The target was a CARD domain-containing protein from Strepsirrhini.

Target sequence: MSNKILRKKRNLFIHSVGEGTINALLDDLLEDEVISQEEMYKVKYENSTVMDKARALIDFIIGKGPRASQKFIKHLCEEDPELASKLCLHLGKIGRSQIIFL

Starting antibody Fv, numbered sequentially along each chain: VH: QVQLPESGPRLVKPSETLSLTCSVSGEWVDEFGVAWTWIRQHPGKGLEWIGNINFLGKTAYSPSLKTRLTISIDTSKNQFYLRLNSATAADTAVYYCAREVELEDEYERLYTIIDVWGQGTTVTVSS VL: DIVMTQSPLSLPVTPGEPASISCRSSQSLVDSNGLTLLDWYLQKPGQSPQLLIYLVSERYSGVPDRFSGSGSGTYFTLKISRVEAEDVGVYYCMQSLQVQNTFGQGTKVEIK

Predicted starting complex, target first:
Amino acid sequence: MSNKILRKKRNLFIHSVGEGTINALLDDLLEDEVISQEEMYKVKYENSTVMDKARALIDFIIGKGPRASQKFIKHLCEEDPELASKLCLHLGKIGRSQIIFL
Amino acid sequence: QVQLPESGPRLVKPSETLSLTCSVSGEWVDEFGVAWTWIRQHPGKGLEWIGNINFLGKTAYSPSLKTRLTISIDTSKNQFYLRLNSATAADTAVYYCAREVELEDEYERLYTIIDVWGQGTTVTVSS
Amino acid sequence: DIVMTQSPLSLPVTPGEPASISCRSSQSLVDSNGLTLLDWYLQKPGQSPQLLIYLVSERYSGVPDRFSGSGSGTYFTLKISRVEAEDVGVYYCMQSLQVQNTFGQGTKVEIK
């Protein structure tokens, strides 16, 4: 389940993510109604360091359960493919496009 | 319990588009680590993997079909679809939707299995 | 494309007797991490295919221990130690090394 995957990857996410990716994820999750405006405010403005913001964000999402965690993983894969790859969140065979010869 | 009923027209005229729906129940169609898969079986023949689509909307198609094939997903209806343009009699088959899941072994090595199959739907391409 | 070739294509059996099906791949099925990505499926008459064996030799949940798989590289074998009437159907090997999965032609197991 996606929340168990995020618990496993939690520390590497916190130590690897940049503030730009955090802000993009917050915007995406707000648009999807996974988080509220109040929750976005807490992550953005009640945490002073990038790592504290990352910690608050991933812990909110894990606590919301498997569906929220799945949406977080999807947005992370879209917004920061390099980080998603580092976290092993999907770049196995299923994550690859078929090679197309142009 | 995950179930994958296929639906769509059973008779398609040559040159028209073959369109099928797989309705996913018991799981979200955008679940992580899953690719939703179409496999077909010609009369009296073996299994042919056609293509799949993952939770990111990324597709992979059999090279022999890729110029005619579109697989898509609708998260609001929890469904995924097959469109095969310019149908010919050679496209007559039983079509299965299936779940292709990516798993880890005890050493975190990735592999896939096809663990859930729909019941299959017969499509005949004929005048 | 990786070509999967099964032998025999038809296998009449007597209940209680062993059965053996071979599968060859046109190239090695070993991935960069050392896994061998060869699976076996059974399609019973009038049914959808079902997974029997994955990773060459791992039995899927609920599969009886009379089914066993073995092999390496490009040559693989599925064995049924004592065939039962419920084991009739068409058996397929499949490679999952490439994004495009490919199946063998199938081996029809039927009672003599």

All structures and changes in binding described here came from computation, not experiment.

The first design, VH p.Phe55Leu + VL p.Leu97Phe, scored far below the starting antibody. VH Phe55 in CDR-H2 had rested against target Lys74 and His90, while VL Leu97 in CDR-L3 only grazed target Arg96. The variant could not be placed reliably. Loss of the broad aromatic surface was a plausible cause, although the added bulk in VL could also have mattered.

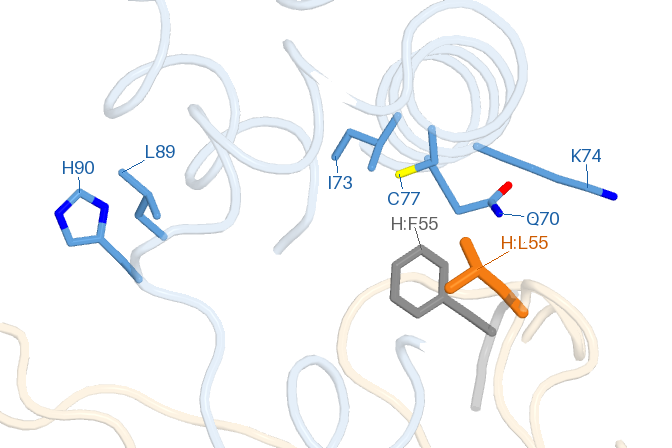
VH p.Phe55Leu near target Lys74 and His90, with the old side chain gray, the new one orange and target residues blue. Throughout, dashed lines are the polar contacts of just the one model drawn; the text follows the consensus of the predictions, so the two can differ.

VH p.Glu100Met + VL p.Asn101Gln was predicted to be harmful. Both original residues had engaged target Lys93, VH Glu100 in CDR-H3 through a salt bridge and VL Asn101 in CDR-L3 through a hydrogen bond. No dependable binding mode emerged. Methionine lacks the charge and glutamine reaches farther than asparagine, so either may have disturbed the lysine's surroundings.

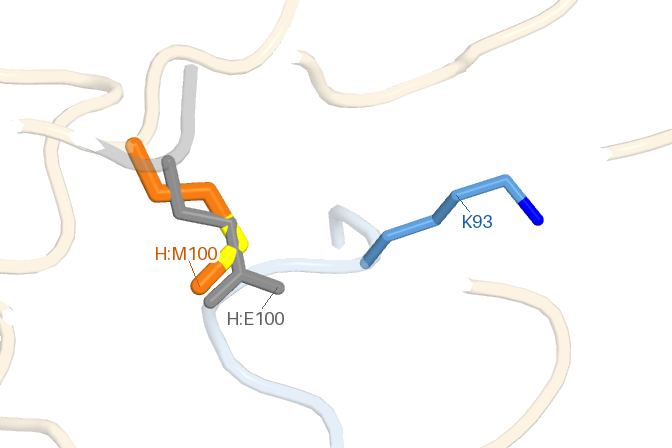
VH p.Glu100Met beside target Lys93.

VH p.Glu31Thr + VL-unchanged partner mutation VH p.Leu56Asn ranked worse than the starting antibody. VH Glu31 in CDR-H1 had only brushed target Ser2 and Gln70, whereas VH Leu56 in CDR-H2 lay against target Lys74 and Cys77. Polar asparagine may have suited the lysine's aliphatic stem and the cysteine poorly, but the modelled complex was too uncertain to confirm this.

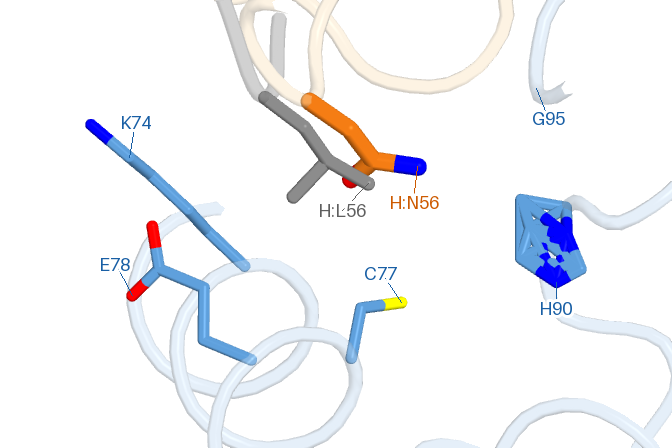
VH p.Leu56Asn, laid onto the earlier design's pose, near target Lys74 and Cys77.

The design VH p.Leu56Tyr + VL p.Val99Trp was inferior to the starting antibody by the score. Large rings replaced both the leucine against target Lys74 and Cys77 and a CDR-L3 valine that had scarcely reached target Lys93 and Arg96. Crowding at either site was possible, though no trustworthy arrangement was obtained.

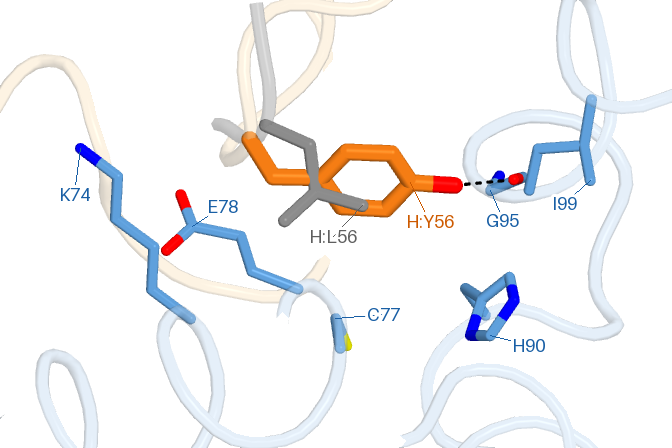
VH p.Leu56Tyr near target Lys74, Cys77 and Glu78.

VH p.Phe32Val scored above the starting antibody and became the running best. In CDR-H1, phenylalanine had contacted target Ile5, Ile73 and Leu89. Valine kept Ile73 and met Gln70 instead of the other two, and the antibody shifted on the target. The smaller hydrophobic side chain may have let the loop settle more comfortably against the helix bearing Gln70 and Ile73.

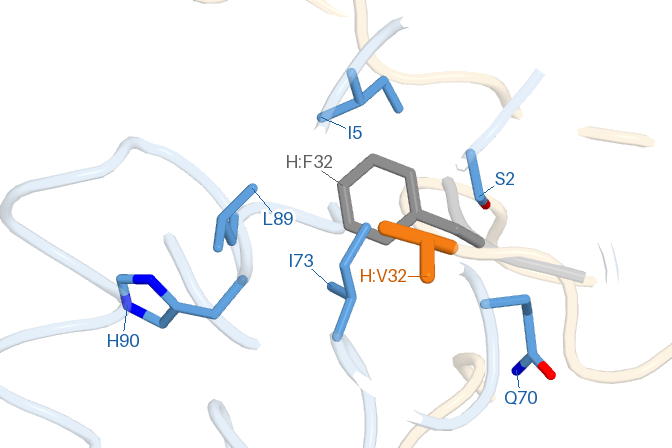
VH p.Phe32Val among target Ile5, Gln70, Ile73 and Leu89.

VH p.Thr112Asp + VL p.Ser96Gln was predicted to be helpful, and both mutations were carried forward. In CDR-H3, VH Asp112 retained threonine's packing against target Lys93 and added a salt bridge to target Arg96. In CDR-L3, VL Ser96 had made only glancing contact in the running best, whereas glutamine hydrogen-bonded to target Lys93 through both backbone and side chain. Elsewhere, VH Gly33 and Glu102 gained hydrogen bonds to target His90, and VH Phe55 reached target Leu91. Both new residues plausibly complemented this basic patch, but their contributions were not separated.

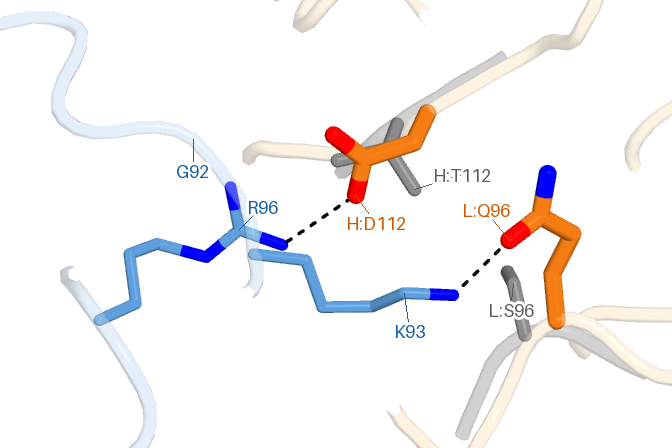
VH p.Thr112Asp + VL p.Ser96Gln around target Lys93 and Arg96.

With VH p.Trp28Gln, the design ranked worse than the running best. The CDR-H1 tryptophan had lain against target Arg67, and glutamine made no lasting contact. An indole offers arginine a broad, electron-rich face, which a flexible amide probably could not replace.

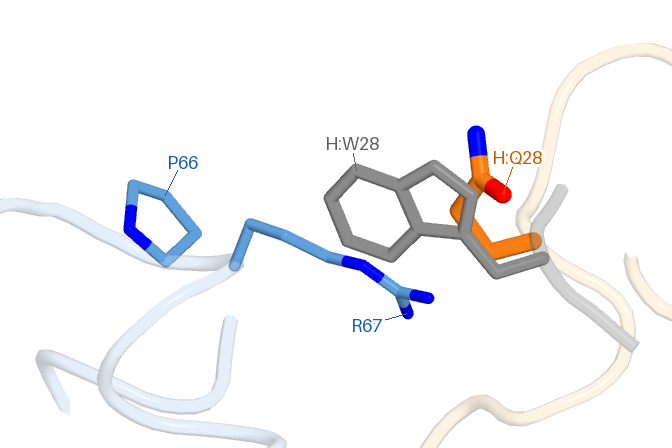
VH p.Trp28Gln near target Pro66 and Arg67.

VH p.Gly33Ile + VH p.Glu104Asp scored below the running best. The CDR-H1 glycine had formed a backbone-to-backbone hydrogen bond with target His90, whereas isoleucine merely skimmed target Ile5. In CDR-H3, VH Asp104 preserved the salt bridge to target Lys8. VH Val32 and Glu102 also lost their contacts with target His90, and VH Leu56 lost target Lys74. This pattern suggested that a branched side chain obstructed the close approach glycine allowed, although the shorter acid could not be excluded as a cause.

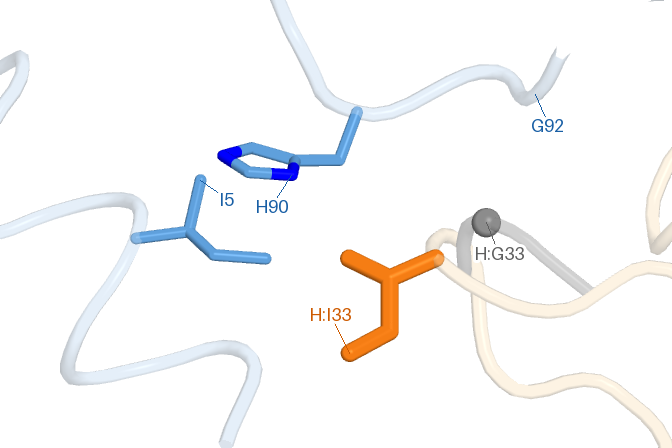
VH p.Gly33Ile near target Ile5, His90 and Gly92.

VH p.Val32Arg was predicted to be very harmful. Valine had fitted against target Gln70, Ile73 and His90, and with arginine the antibody had no well-defined placement. A long, charged side chain was presumably difficult to accommodate in this compact, partly hydrophobic site.

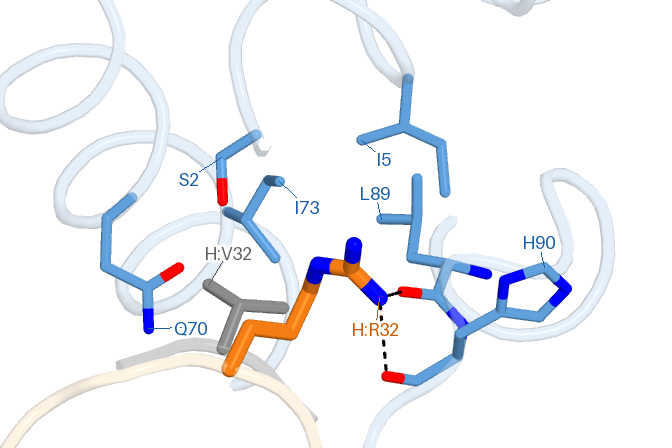
VH p.Val32Arg among target Gln70, Ile73 and His90.

VH p.Asp112Gly was predicted to be harmless, scoring about level with the running best, which kept its aspartate. Glycine gave up both the packing against target Lys93 and the salt bridge to target Arg96, while a hydrogen bond to target His90 passed from VH Glu102 to VH Glu104. The salt bridge therefore seemed dispensable, hinting that the earlier paired gain owed more to VL Gln96.

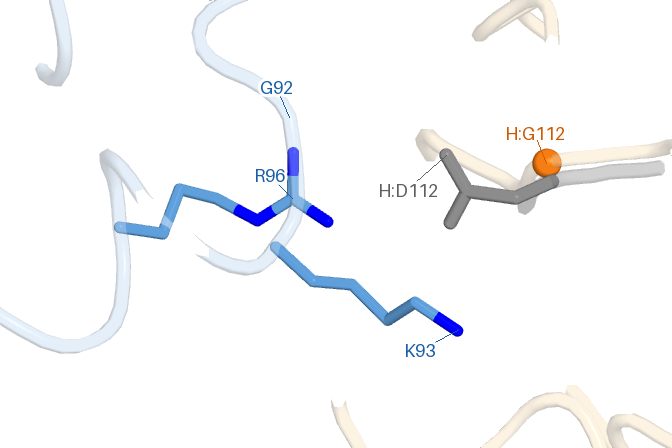
VH p.Asp112Gly near target Lys93 and Arg96.

The combination VH p.Val32Tyr + VH p.Asp112Thr was inferior by the score. Tyrosine contacted target Ile5, Ile73, Leu89 and His90, much like the original phenylalanine, and hydrogen-bonded to the His90 backbone. Threonine lost the salt bridge to target Arg96 and hardly reached target Lys93. VH Glu104 and Leu110 gained contacts with target His90, but VH Gly33 lost its backbone bond to it, and VH Asn54 and Phe55 parted from target Ile94 and Lys74, respectively. Since glycine had been tolerated at VH position 112, the ring was the likelier cause, perhaps making its own contacts at its neighbors' expense.

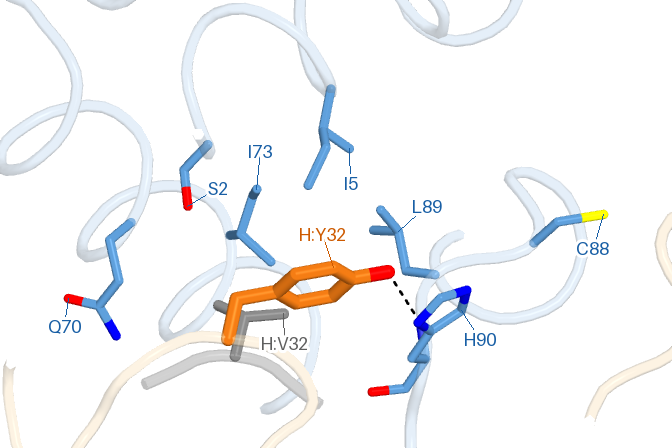
VH p.Val32Tyr among target Ile5, Ile73, Leu89 and His90.

VH p.Ala35Asp + VH p.Leu110Pro scored far above the running best and replaced it. In that design, VH Ala35 in CDR-H1 had lacked a persistent contact. Aspartate hydrogen-bonded to the backbone of target Lys93 and Ile94 and packed against Ile94. In CDR-H3, proline maintained leucine's contact with target Arg96. VH Val32 exchanged target His90 for Leu91, VH Phe55 gained target Ile73, and VH Glu102 gained packing against target Arg96 while losing its bond to His90. VL Val99 lost target Ile94. A carboxylate is well suited to exposed backbone amides, and proline may have stiffened its loop, but neither mutation was tested alone.

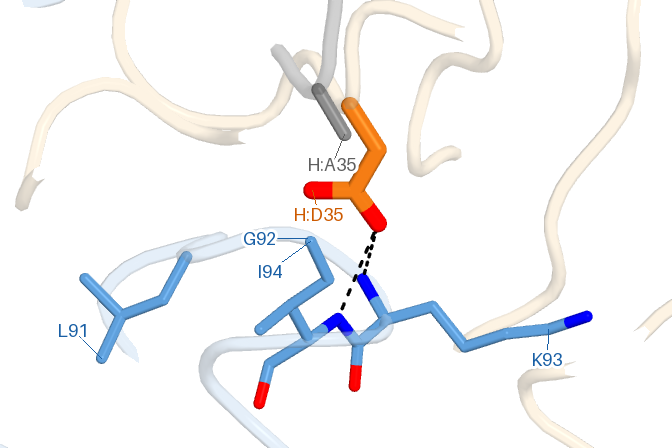
VH p.Ala35Asp beside target Gly92, Lys93 and Ile94.

VH p.Thr59Ile ranked worse than the new running best. Both threonine and isoleucine at this CDR-H2 position made only marginal contact with target Gln98. VH Val32 lost its packing against target Leu91, but the contacts offered no clear explanation for the result.

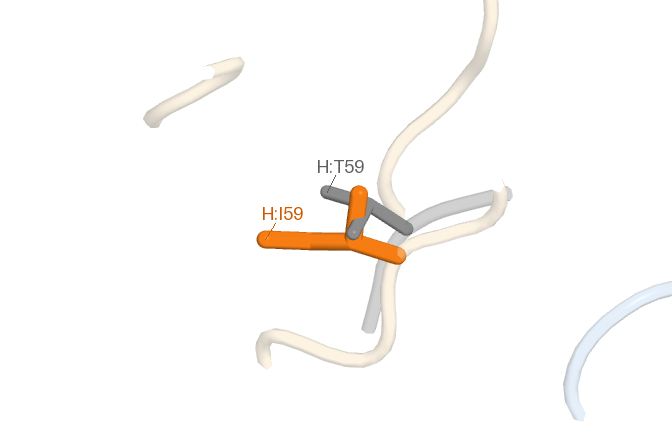
VH p.Thr59Ile, with no target residue close enough to be drawn.

VH p.Glu102Asp + VL p.Asn101Ser was predicted to be harmful. Like glutamate, the CDR-H3 aspartate contacted target His90 and Gly92 and formed a salt bridge with Arg96. It lost the packing against Arg96 but added hydrogen bonds to target His90 and the Leu91 backbone. VL Ser101 still hydrogen-bonded to target Lys93. However, VL Gln96 lost its backbone bond to that lysine, and VH Val32 lost target Leu91. The shorter side chains may have preserved their own bonds by drawing neighboring residues out of position.

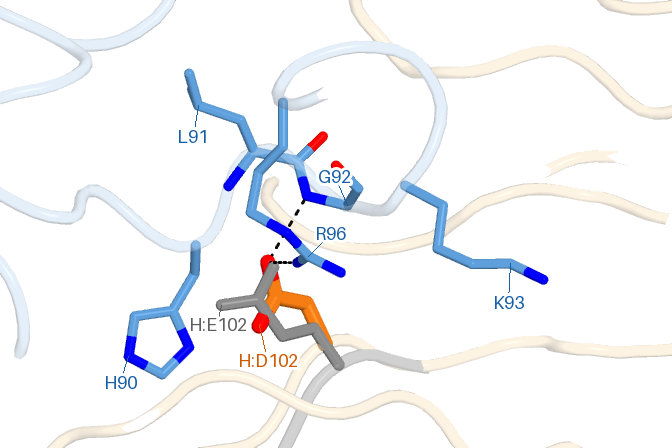
VH p.Glu102Asp near target His90, Leu91, Gly92 and Arg96.

The best design overall carried VH p.Phe32Val + VH p.Ala35Asp + VH p.Leu110Pro + VH p.Thr112Asp + VL p.Ser96Gln. It ranked far better than the starting antibody, and its interface was predicted with confidence.

Final sequence: VH: QVQLPESGPRLVKPSETLSLTCSVSGEWVDEVGVDWTWIRQHPGKGLEWIGNINFLGKTAYSPSLKTRLTISIDTSKNQFYLRLNSATAADTAVYYCAREVELEDEYERPYDIIDVWGQGTTVTVSS VL: DIVMTQSPLSLPVTPGEPASISCRSSQSLVDSNGLTLLDWYLQKPGQSPQLLIYLVSERYSGVPDRFSGSGSGTYFTLKISRVEAEDVGVYYCMQQLQVQNTFGQGTKVEIK

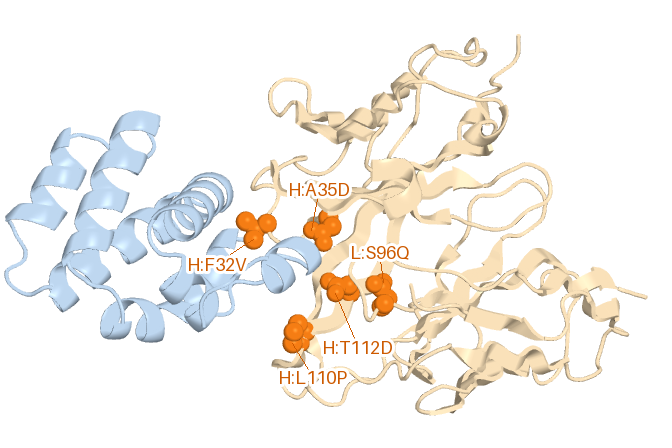
The final complex, with the target pale blue, the binder pale orange and side chains that differ from the start shown as orange spheres.

The predictions favored a binder that gripped the target segment from His90 to Arg96 with acidic and polar groups. Target Lys93 was central, engaging VH Glu100 and VL Gln96, Gln98 and Asn101. VH Asp35 and Gly33 bonded to the backbone of this segment, while VH Glu102 and Pro110 met target Arg96. Further acids, VH Glu104 and Glu108, paired with target Lys8, and VH Asp30 with target Arg67. The acid at VH position 112 appeared optional.

Against the target's helical surface, the predictions favored hydrophobic side chains of fitting size: VH Trp28 on Arg67, a small VH Val32 on Gln70 and Ile73, VH Phe55 on Ile73 and Lys74, and VH Leu56 on Lys74 and Cys77. They disfavored aromatic or long, charged residues at VH position 32, loss of the ring at VH 28 and isoleucine at VH 59. On the weaker evidence of paired mutations, they also argued against bulk at VH 33, replacing VH Phe55, Leu56 or Glu100, shortening VH Glu102, and changing the length of VL Asn101.